Substitutions in a nanobody directed at a maleylpyruvate isomerase domain protein

The target was a mycothiol-dependent maleylpyruvate isomerase metal-binding domain-containing protein from Intrasporangiaceae.

Target sequence: MTTVTTPGALTDPRPITDLLTPVAAECRRVLEAAADHDWSPRAGDLDWSCSHTAGHVADVLFSYAVQVVARPVDSYLPMEVTVEPSATPDGLVRSVVTCTELLRLACGAAPVGVRAWHPAGMADAEGFAAMGVVEVLVHTHDITSGLGLDWAPPPDLSAPVVTRLFPDAPAGDPAQVLLWCCGRAALPDRPRLETWRWDPTVRR

Starting nanobody, numbered sequentially along the chain: QVQLVESGGGLVQPGRSLRLSCAASGYQVGSLRQAWYRQAPGKQRELVASIRRTGKINYADSVKGRFTISRDNGKNTVYLQMNSLKPEDTAVYYCNVDWDEYWGQGTQVTVSS

A model of the two together, with the target as the first chain:
Amino acid sequence: MTTVTTPGALTDPRPITDLLTPVAAECRRVLEAAADHDWSPRAGDLDWSCSHTAGHVADVLFSYAVQVVARPVDSYLPMEVTVEPSATPDGLVRSVVTCTELLRLACGAAPVGVRAWHPAGMADAEGFAAMGVVEVLVHTHDITSGLGLDWAPPPDLSAPVVTRLFPDAPAGDPAQVLLWCCGRAALPDRPRLETWRWDPTVRR
Amino acid sequence: QVQLVESGGGLVQPGRSLRLSCAASGYQVGSLRQAWYRQAPGKQRELVASIRRTGKINYADSVKGRFTISRDNGKNTVYLQMNSLKPEDTAVYYCNVDWDEYWGQGTQVTVSS
Repeated sequence: MTTVTTPGALTDPRPITDLLTPVAAECRRVLEAAADHDWSPRAGDLDWSCSHTAGHVADVLFSYAVQVVARPVDSYLPMEVTVEPSATPDGLVRSVVTCTELLRLACGAAPVGVRAWHPAGMADAEGFAAMGVVEVLVHTHDITSGLGLDWAPPPDLSAPVVTRLFPDAPAGDPAQVLLWCCGRAALPDRPRLETWRWDPTVRR
Repeated sequence: QVQLVESGGGLVQPGRSLRLSCAASGYQVGSLRQAWYRQAPGKQRELVASIRRTGKINYADSVKGRFTISRDNGKNTVYLQMNSLKPEDTAVYYCNVDWDEYWGQGTQVTVSS
């Protein structure tokens, strides 16, 4: 039996894609524990309820998985996911967790060199995975704020996506830096951003 | 990269019409959710109208039947046609793209006799 190994193509590390599993687990742990709360309040400072925000996260993660598979160069596909208006918080959390796993599977299976369109630029699989991690972590912060819960993104899940998506991010606690980069909070010597941008493109 | 330029606001009498425009660059208007929001003094910003990339449209109850959102892919522009304007429509109107991501600077609409 002859074994053929193609260095780089079959073993390229996908460390941010691998984060989607513990990110989903943390989102599930926090939000499932709050499933009996009223999810009609606004999520943080968003114009949306906690329920609507969870549905939005599921749709965005699904759309990112679609981008990685379809690899369009100038658009999203003309399709979307909507969650039923009667969905319970348990059903919403399950939907977010499921769509996080879909993104992980798509990014994990993507060939080396994949590029796909996003409004912020052409991104690779790790770029889409990083944006997915941010969507889950930052919107979980929005939802927990709306539910009156004390929660912050884990620093070890935040640091890699800060590095990947925010090249001009200041030094500091990775969770607080992530929230600052996404316009959710001030840092001690920096006011809260009114607008924010990420960069999922491949730099080098 | 995404850039939005609103225009078409102004002072009008009740019962009149205005058309707001949001000229977009950096993306194709049909490929992202577009929305118009408004904010009156002392109030929270509220959704007025949205059109999703699938073409699904939603309106606030207060504007249904009077306002129409549309897009022109050839001009890469999103419109808000505002008919039968009322004093309570007075607000700064904002163009919004991709849910909570991209916002214009706003254009003032004042409905006053």

All structures and binding effects described here came from calculation rather than experiment.

The first trial made the substitution S31M in CDR1 of the nanobody, where the serine lay against S75 in a target loop. Computed binding went down sharply. The nanobody could no longer be placed on the target with confidence, so the methionine's contacts were unknown. Its longer side chain may have been too large for a close approach to this loop.

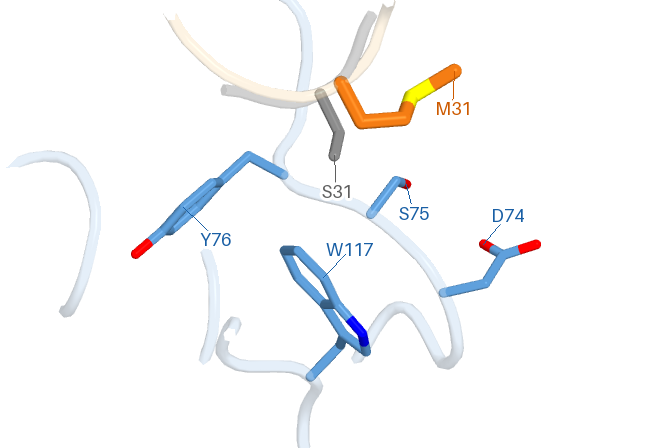
S31M beside target D74, S75, Y76 and W117, with the old side chain in gray, the new one in orange and target residues in blue. These views use one predicted model apiece and draw its polar contacts as dashes; a bond that most other predictions lack is treated as absent in the text.

Trial 2 returned to the starting design with E101D in CDR3. The glutamate sat near another negative charge, E135 on a target helix. The variant was a poorer predicted binder. The aspartate only grazed target W196, and it probably kept the drawback of an acidic group while offering less side chain for packing.

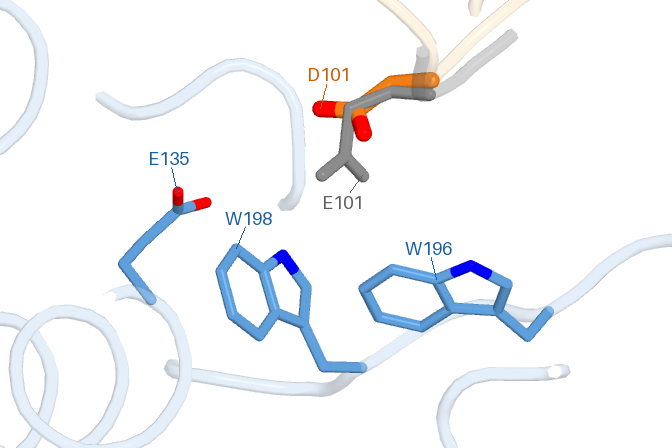
E101D with target E135, W196 and W198.

In trial 3, R53Q replaced a CDR2 arginine that rested on target Y76 and made hydrogen bonds to target S63 and the backbone of L77 and M79. The calculation strongly disfavored the change and gave no reliable binding position. Glutamine is polar, but it probably lacked the reach and the array of hydrogen bond donors needed to link the helix bearing S63 with the neighboring loop.

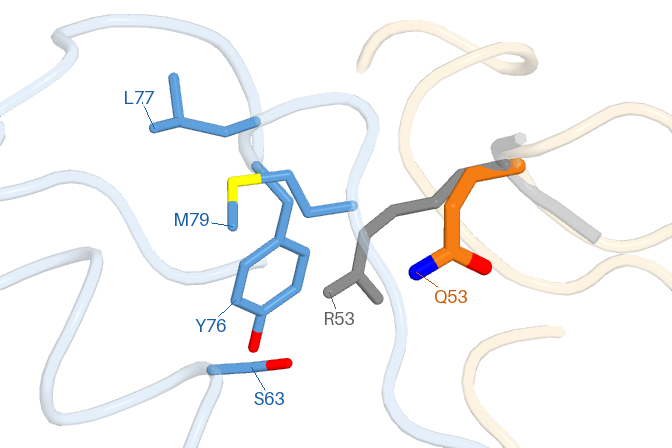
R53Q with target S63, Y76, L77 and M79.

Trial 4 introduced Q28K in CDR1, where the glutamine just brushed D74 in a target loop. The predicted effect was positive. The lysine formed a salt bridge with D74, and turning a marginal contact into a pair of opposite charges was the likely source of the gain. This variant became the best design so far.

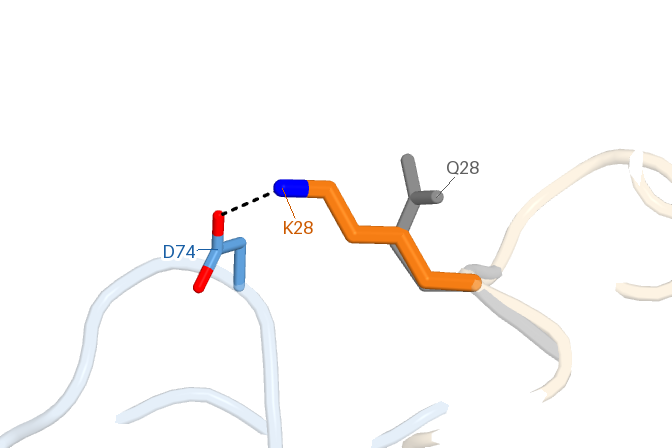
Q28K with target D74.

Trial 5 added L32Y to that design. This CDR1 leucine nestled among the rings of target Y76, W117 and P119. The result was a much poorer predicted binder, with no dependable model of the complex. A hydrophobic patch that suited a compact, branched leucine may have had no room for a rigid ring tipped with a hydroxyl.

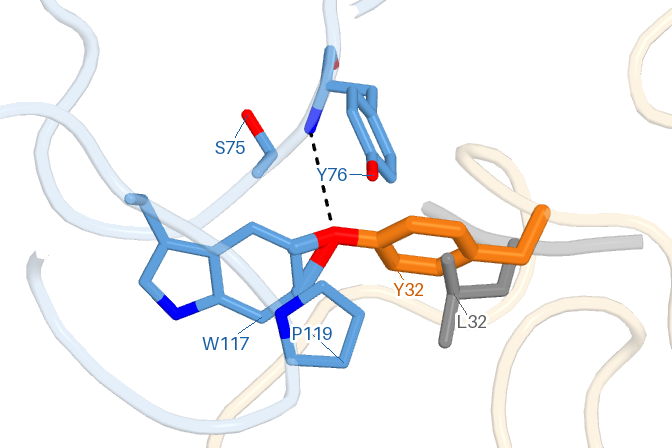
L32Y with target S75, Y76, W117 and P119.

Trial 6 made D100W in CDR3, replacing an aspartate that touched target W48 and formed a salt bridge with target R184. Computed binding went down. The tryptophan lay against a different set of target residues, H118, P119, A120 and W198. Next to it, nanobody W99 left target W48 for V60 and Y76, and nanobody E101 moved away from target E135 and W196. The large ring seemed to have shifted the binding arrangement, and the new packing apparently did not repay the lost salt bridge.

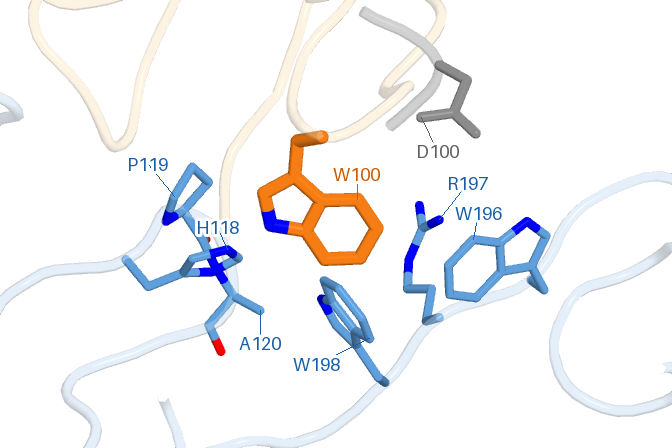
D100W with target H118, P119, A120, W196, R197 and W198, the old nanobody being superimposed on the new pose.

In trial 7, R53M altered the CDR2 arginine that lay on target Y76 and bonded to target S63 and the backbone of L77 and M79. The predicted effect was strongly negative, and the position of the nanobody became uncertain. Methionine keeps a long, flexible chain but cannot supply those hydrogen bonds. Together with R53Q, this suggested that neither greasy length nor a neutral polar group could stand in for the charged head of arginine.

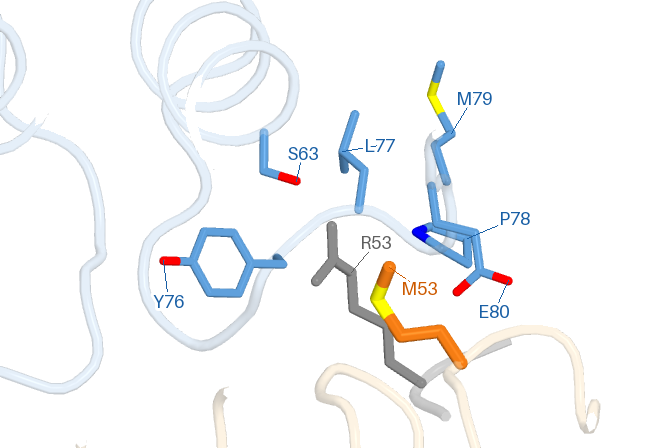
R53M with target S63, Y76, L77, P78, M79 and E80.

Trial 8 placed D98F in CDR3, at an aspartate that made only glancing contact with target P119. It was heavily disfavored by the calculation. The phenylalanine did settle against P119, but nanobody D100 lost its contact with target W48. The added bulk may have disturbed the shape of CDR3, at a cost greater than the value of the new contact.

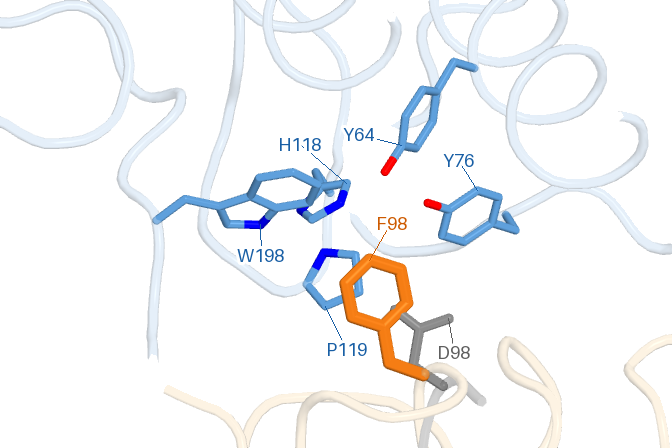
D98F with target Y64, Y76, H118, P119 and W198.

Trial 9 made Y102N, further along CDR3, where the tyrosine leaned on target P119. Computed binding fell steeply. The asparagine made only faint contact with target R197, and nanobody E101 no longer rested on target W196. A small amide probably could not replace the broad face of the ring, which may also have steadied the adjacent residues.

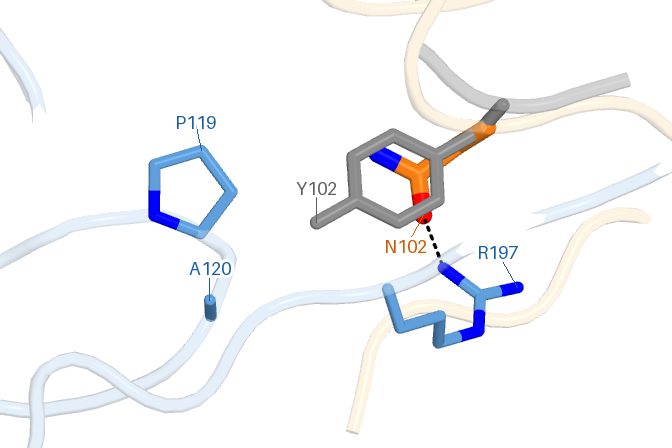
Y102N with target P119, A120 and R197.

Trial 10 introduced E101H. In the best design so far, this CDR3 glutamate lay against target W196 and close to the negative charge of target E135. The variant was a better predicted binder. The histidine formed a hydrogen bond with E135 and touched both W196 and W198 of the target. Removing the repulsion and widening the contact with the tryptophans were plausible reasons, consistent with the failure of the still acidic E101D to help. E101H was carried forward with Q28K.

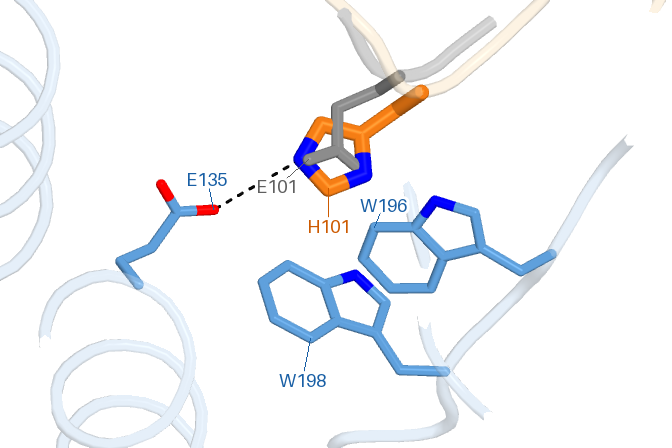
E101H with target E135, W196 and W198.

In trial 11, K56E reversed the charge of a CDR2 lysine that had no lasting contact with the target. Computed binding was essentially unchanged. The glutamate also stayed clear of the target, although nanobody R53 gained a contact with target E80. Charge seemed to matter little at a position outside the interface, and the lysine was retained.

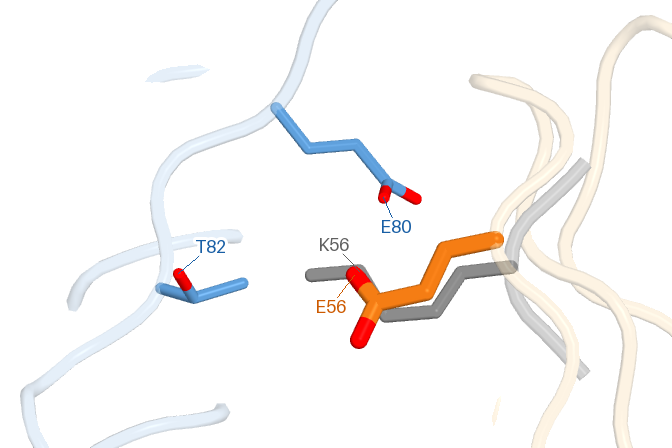
K56E with target E80 and T82.

Trial 12 made D100E, lengthening the CDR3 aspartate that touched target W48 and paired with target R184. The calculation favored it. The glutamate kept the salt bridge to R184 and, in place of the W48 contact, lay against target W196 and formed a hydrogen bond with it. The extra methylene probably let the acid reach both partners. The best design so far now carried Q28K/D100E/E101H.

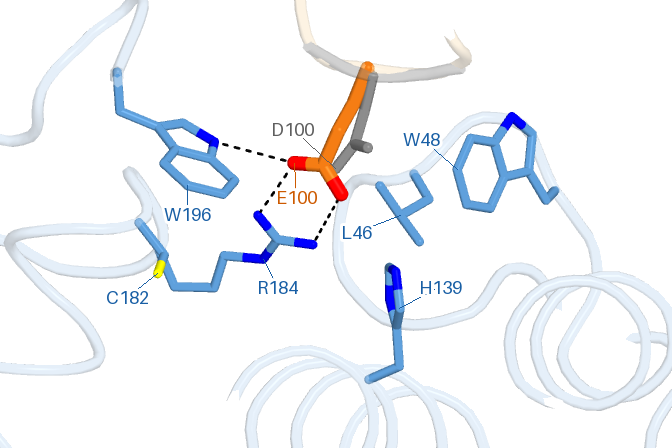
D100E with target L46, W48, H139, C182, R184 and W196.

Trial 13 introduced D98L at the CDR3 aspartate that skimmed target P119. The predicted effect was negative. The leucine made fuller contact with P119, but changes spread across the interface. In the nanobody framework, Y37 moved from target D47 to W48 and Q44 came to rest against target R42. Nanobody S31 lost a hydrogen bond to the backbone of target Y76, and nanobody T54 lost touch with target M79. As with D98F, a larger hydrophobic residue appeared to gain local packing by unsettling the fit elsewhere.

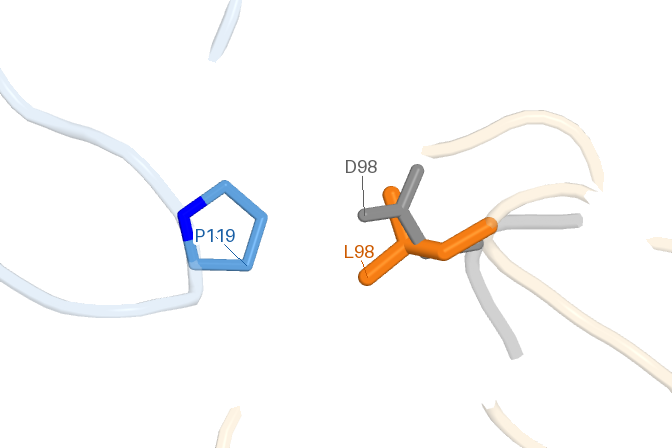
D98L with target P119.

Trial 14 made T54V in CDR2. The threonine sat against M79 and E80 in a target loop and formed a hydrogen bond with E80. The predicted effect was neutral. Valine, which has nearly the same shape, kept the packing with both residues without the hydrogen bond, suggesting that the hydroxyl added little net benefit. The threonine stayed in the design.

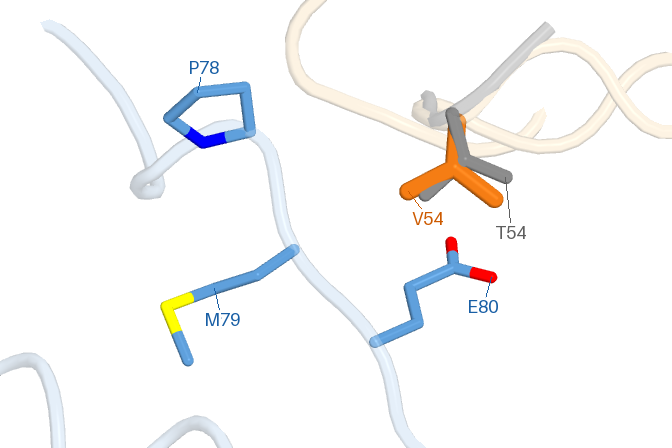
T54V with target P78, M79 and E80.

In trial 15, Y102R replaced the CDR3 tyrosine, which by then contacted both P119 and R197 of the target. This gave a far poorer predicted binder. The arginine still touched R197, but it brought two positive charges together and gave up P119. Hydrogen bonds were also lost from nanobody S31 to the backbone of target Y76, from nanobody E100 to target W196, and from the backbone of nanobody H101 to target R197. Repulsion probably contributed, but the neutral Y102N had also fared badly, which pointed to loss of the ring as a shared cause.

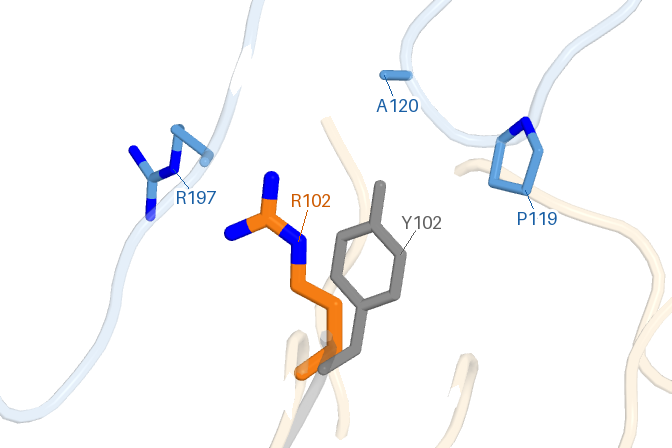
Y102R with target P119, A120 and R197.

Trial 16 introduced Y27K in CDR1, where the tyrosine rested on W117 in a target strand. The calculation neither favored nor disfavored it. The lysine only brushed target P119 and G121. Nanobody S31 gained packing with target Y76, while nanobody R53 lost its bond to the backbone of target L77 and nanobody Y102 lost contact with target P119. The contacts did not explain why these losses cost so little. The substitution was not kept.

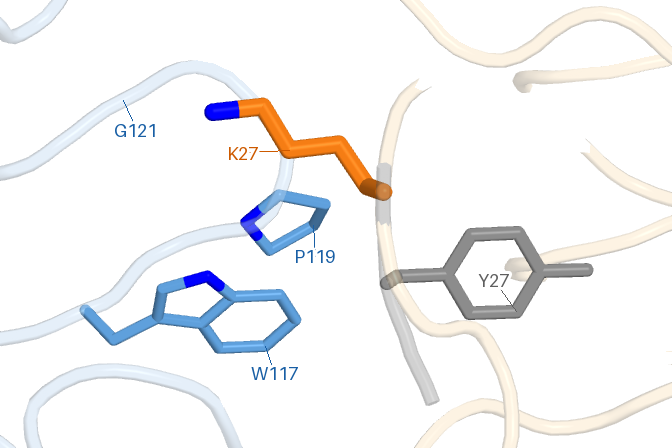
Y27K with target W117, P119 and G121.

Trial 17 made H101M in CDR3. At this stage the histidine lay against target W196 and W198, and its backbone formed a hydrogen bond with target R197. Computed binding held about level. Methionine preserved all of these contacts, so the earlier gain from E101H probably owed more to losing the negative charge and packing with the tryptophans than to a side-chain bond with target E135. The histidine was retained.

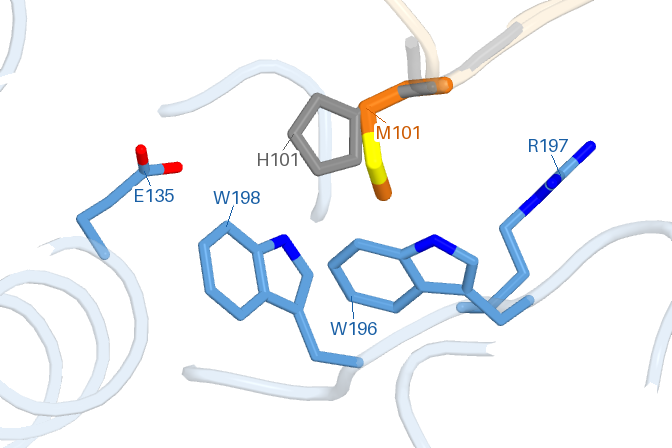
H101M with target E135, W196, R197 and W198.

Trial 18 introduced E100Y at the CDR3 glutamate that paired with target R184 and both touched and bonded to target W196. Computed binding went down markedly. The tyrosine contacted target W48, H139 and W196 and formed hydrogen bonds with target E135 and H139, but the salt bridge was gone. Nanobody W99 also lost contact with target H52, and nanobody S31 lost its bond to the backbone of target Y76. As with D100W, an aromatic residue seemed unable to make up for the missing charge pair, even with many new contacts.

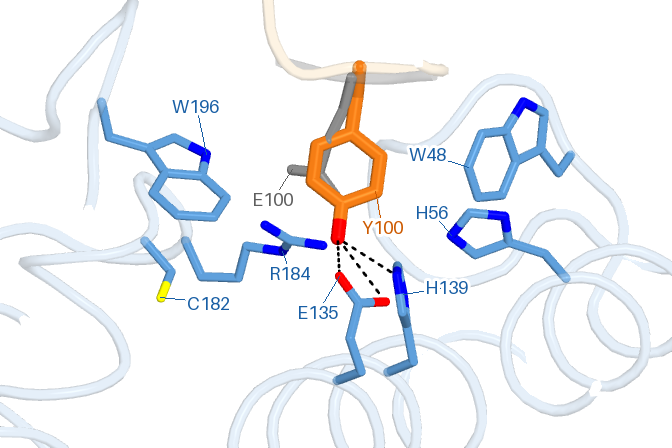
E100Y with target W48, H56, E135, H139, C182, R184 and W196.

The best design overall was Q28K/D100E/E101H. It was a much better predicted binder than the starting nanobody, and its interface was modelled with confidence.

Final sequence: QVQLVESGGGLVQPGRSLRLSCAASGYKVGSLRQAWYRQAPGKQRELVASIRRTGKINYADSVKGRFTISRDNGKNTVYLQMNSLKPEDTAVYYCNVDWEHYWGQGTQVTVSS

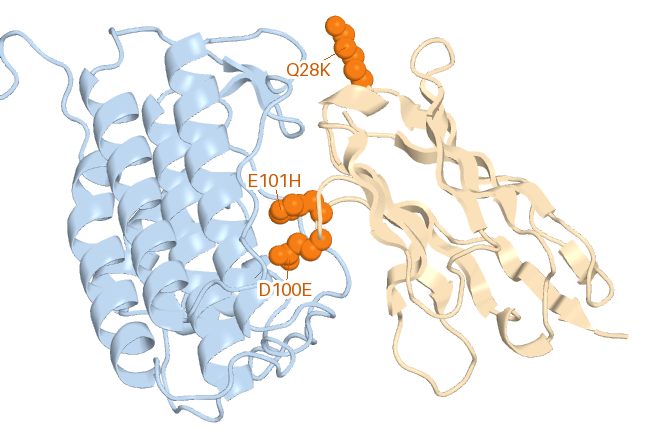
The whole final complex, with the target in pale blue, the nanobody in pale orange and the side chains that differ from the start as orange spheres.

Against this target, the predictions favored matching charges while preserving a close fit. In CDR1, they favored a lysine at 28 to pair with target D74, a small serine at 31 beside target S75, and a leucine at 32 among target Y76, W117 and P119. In CDR2, they favored arginine at 53, bonded to target S63 and the backbone of L77 and M79. In CDR3, they favored an acid at 100 facing target R184, preferably a glutamate that also reached W196. Position 101 did best with an uncharged residue, histidine or methionine, against target W196 and W198, and position 102 with a tyrosine against target P119 and R197.

Other modelled contacts were never tested by substitution. Nanobody R52 formed salt bridges with target D59 and E80, W99 lay against target W48, H52 and H56, and framework Y37 and Q44 met target D47 and R42, respectively. Nanobody positions 27, 54 and 56 each tolerated the one replacement tried.

The predictions argued against bulkier residues at nanobody positions 31 and 32, hydrophobic replacements for D98, aromatic rings at 100, an acid at 101 near target E135, and giving up R53 or Y102. Added contacts did not raise computed binding when they came at the cost of a salt bridge or of the fit of neighboring residues.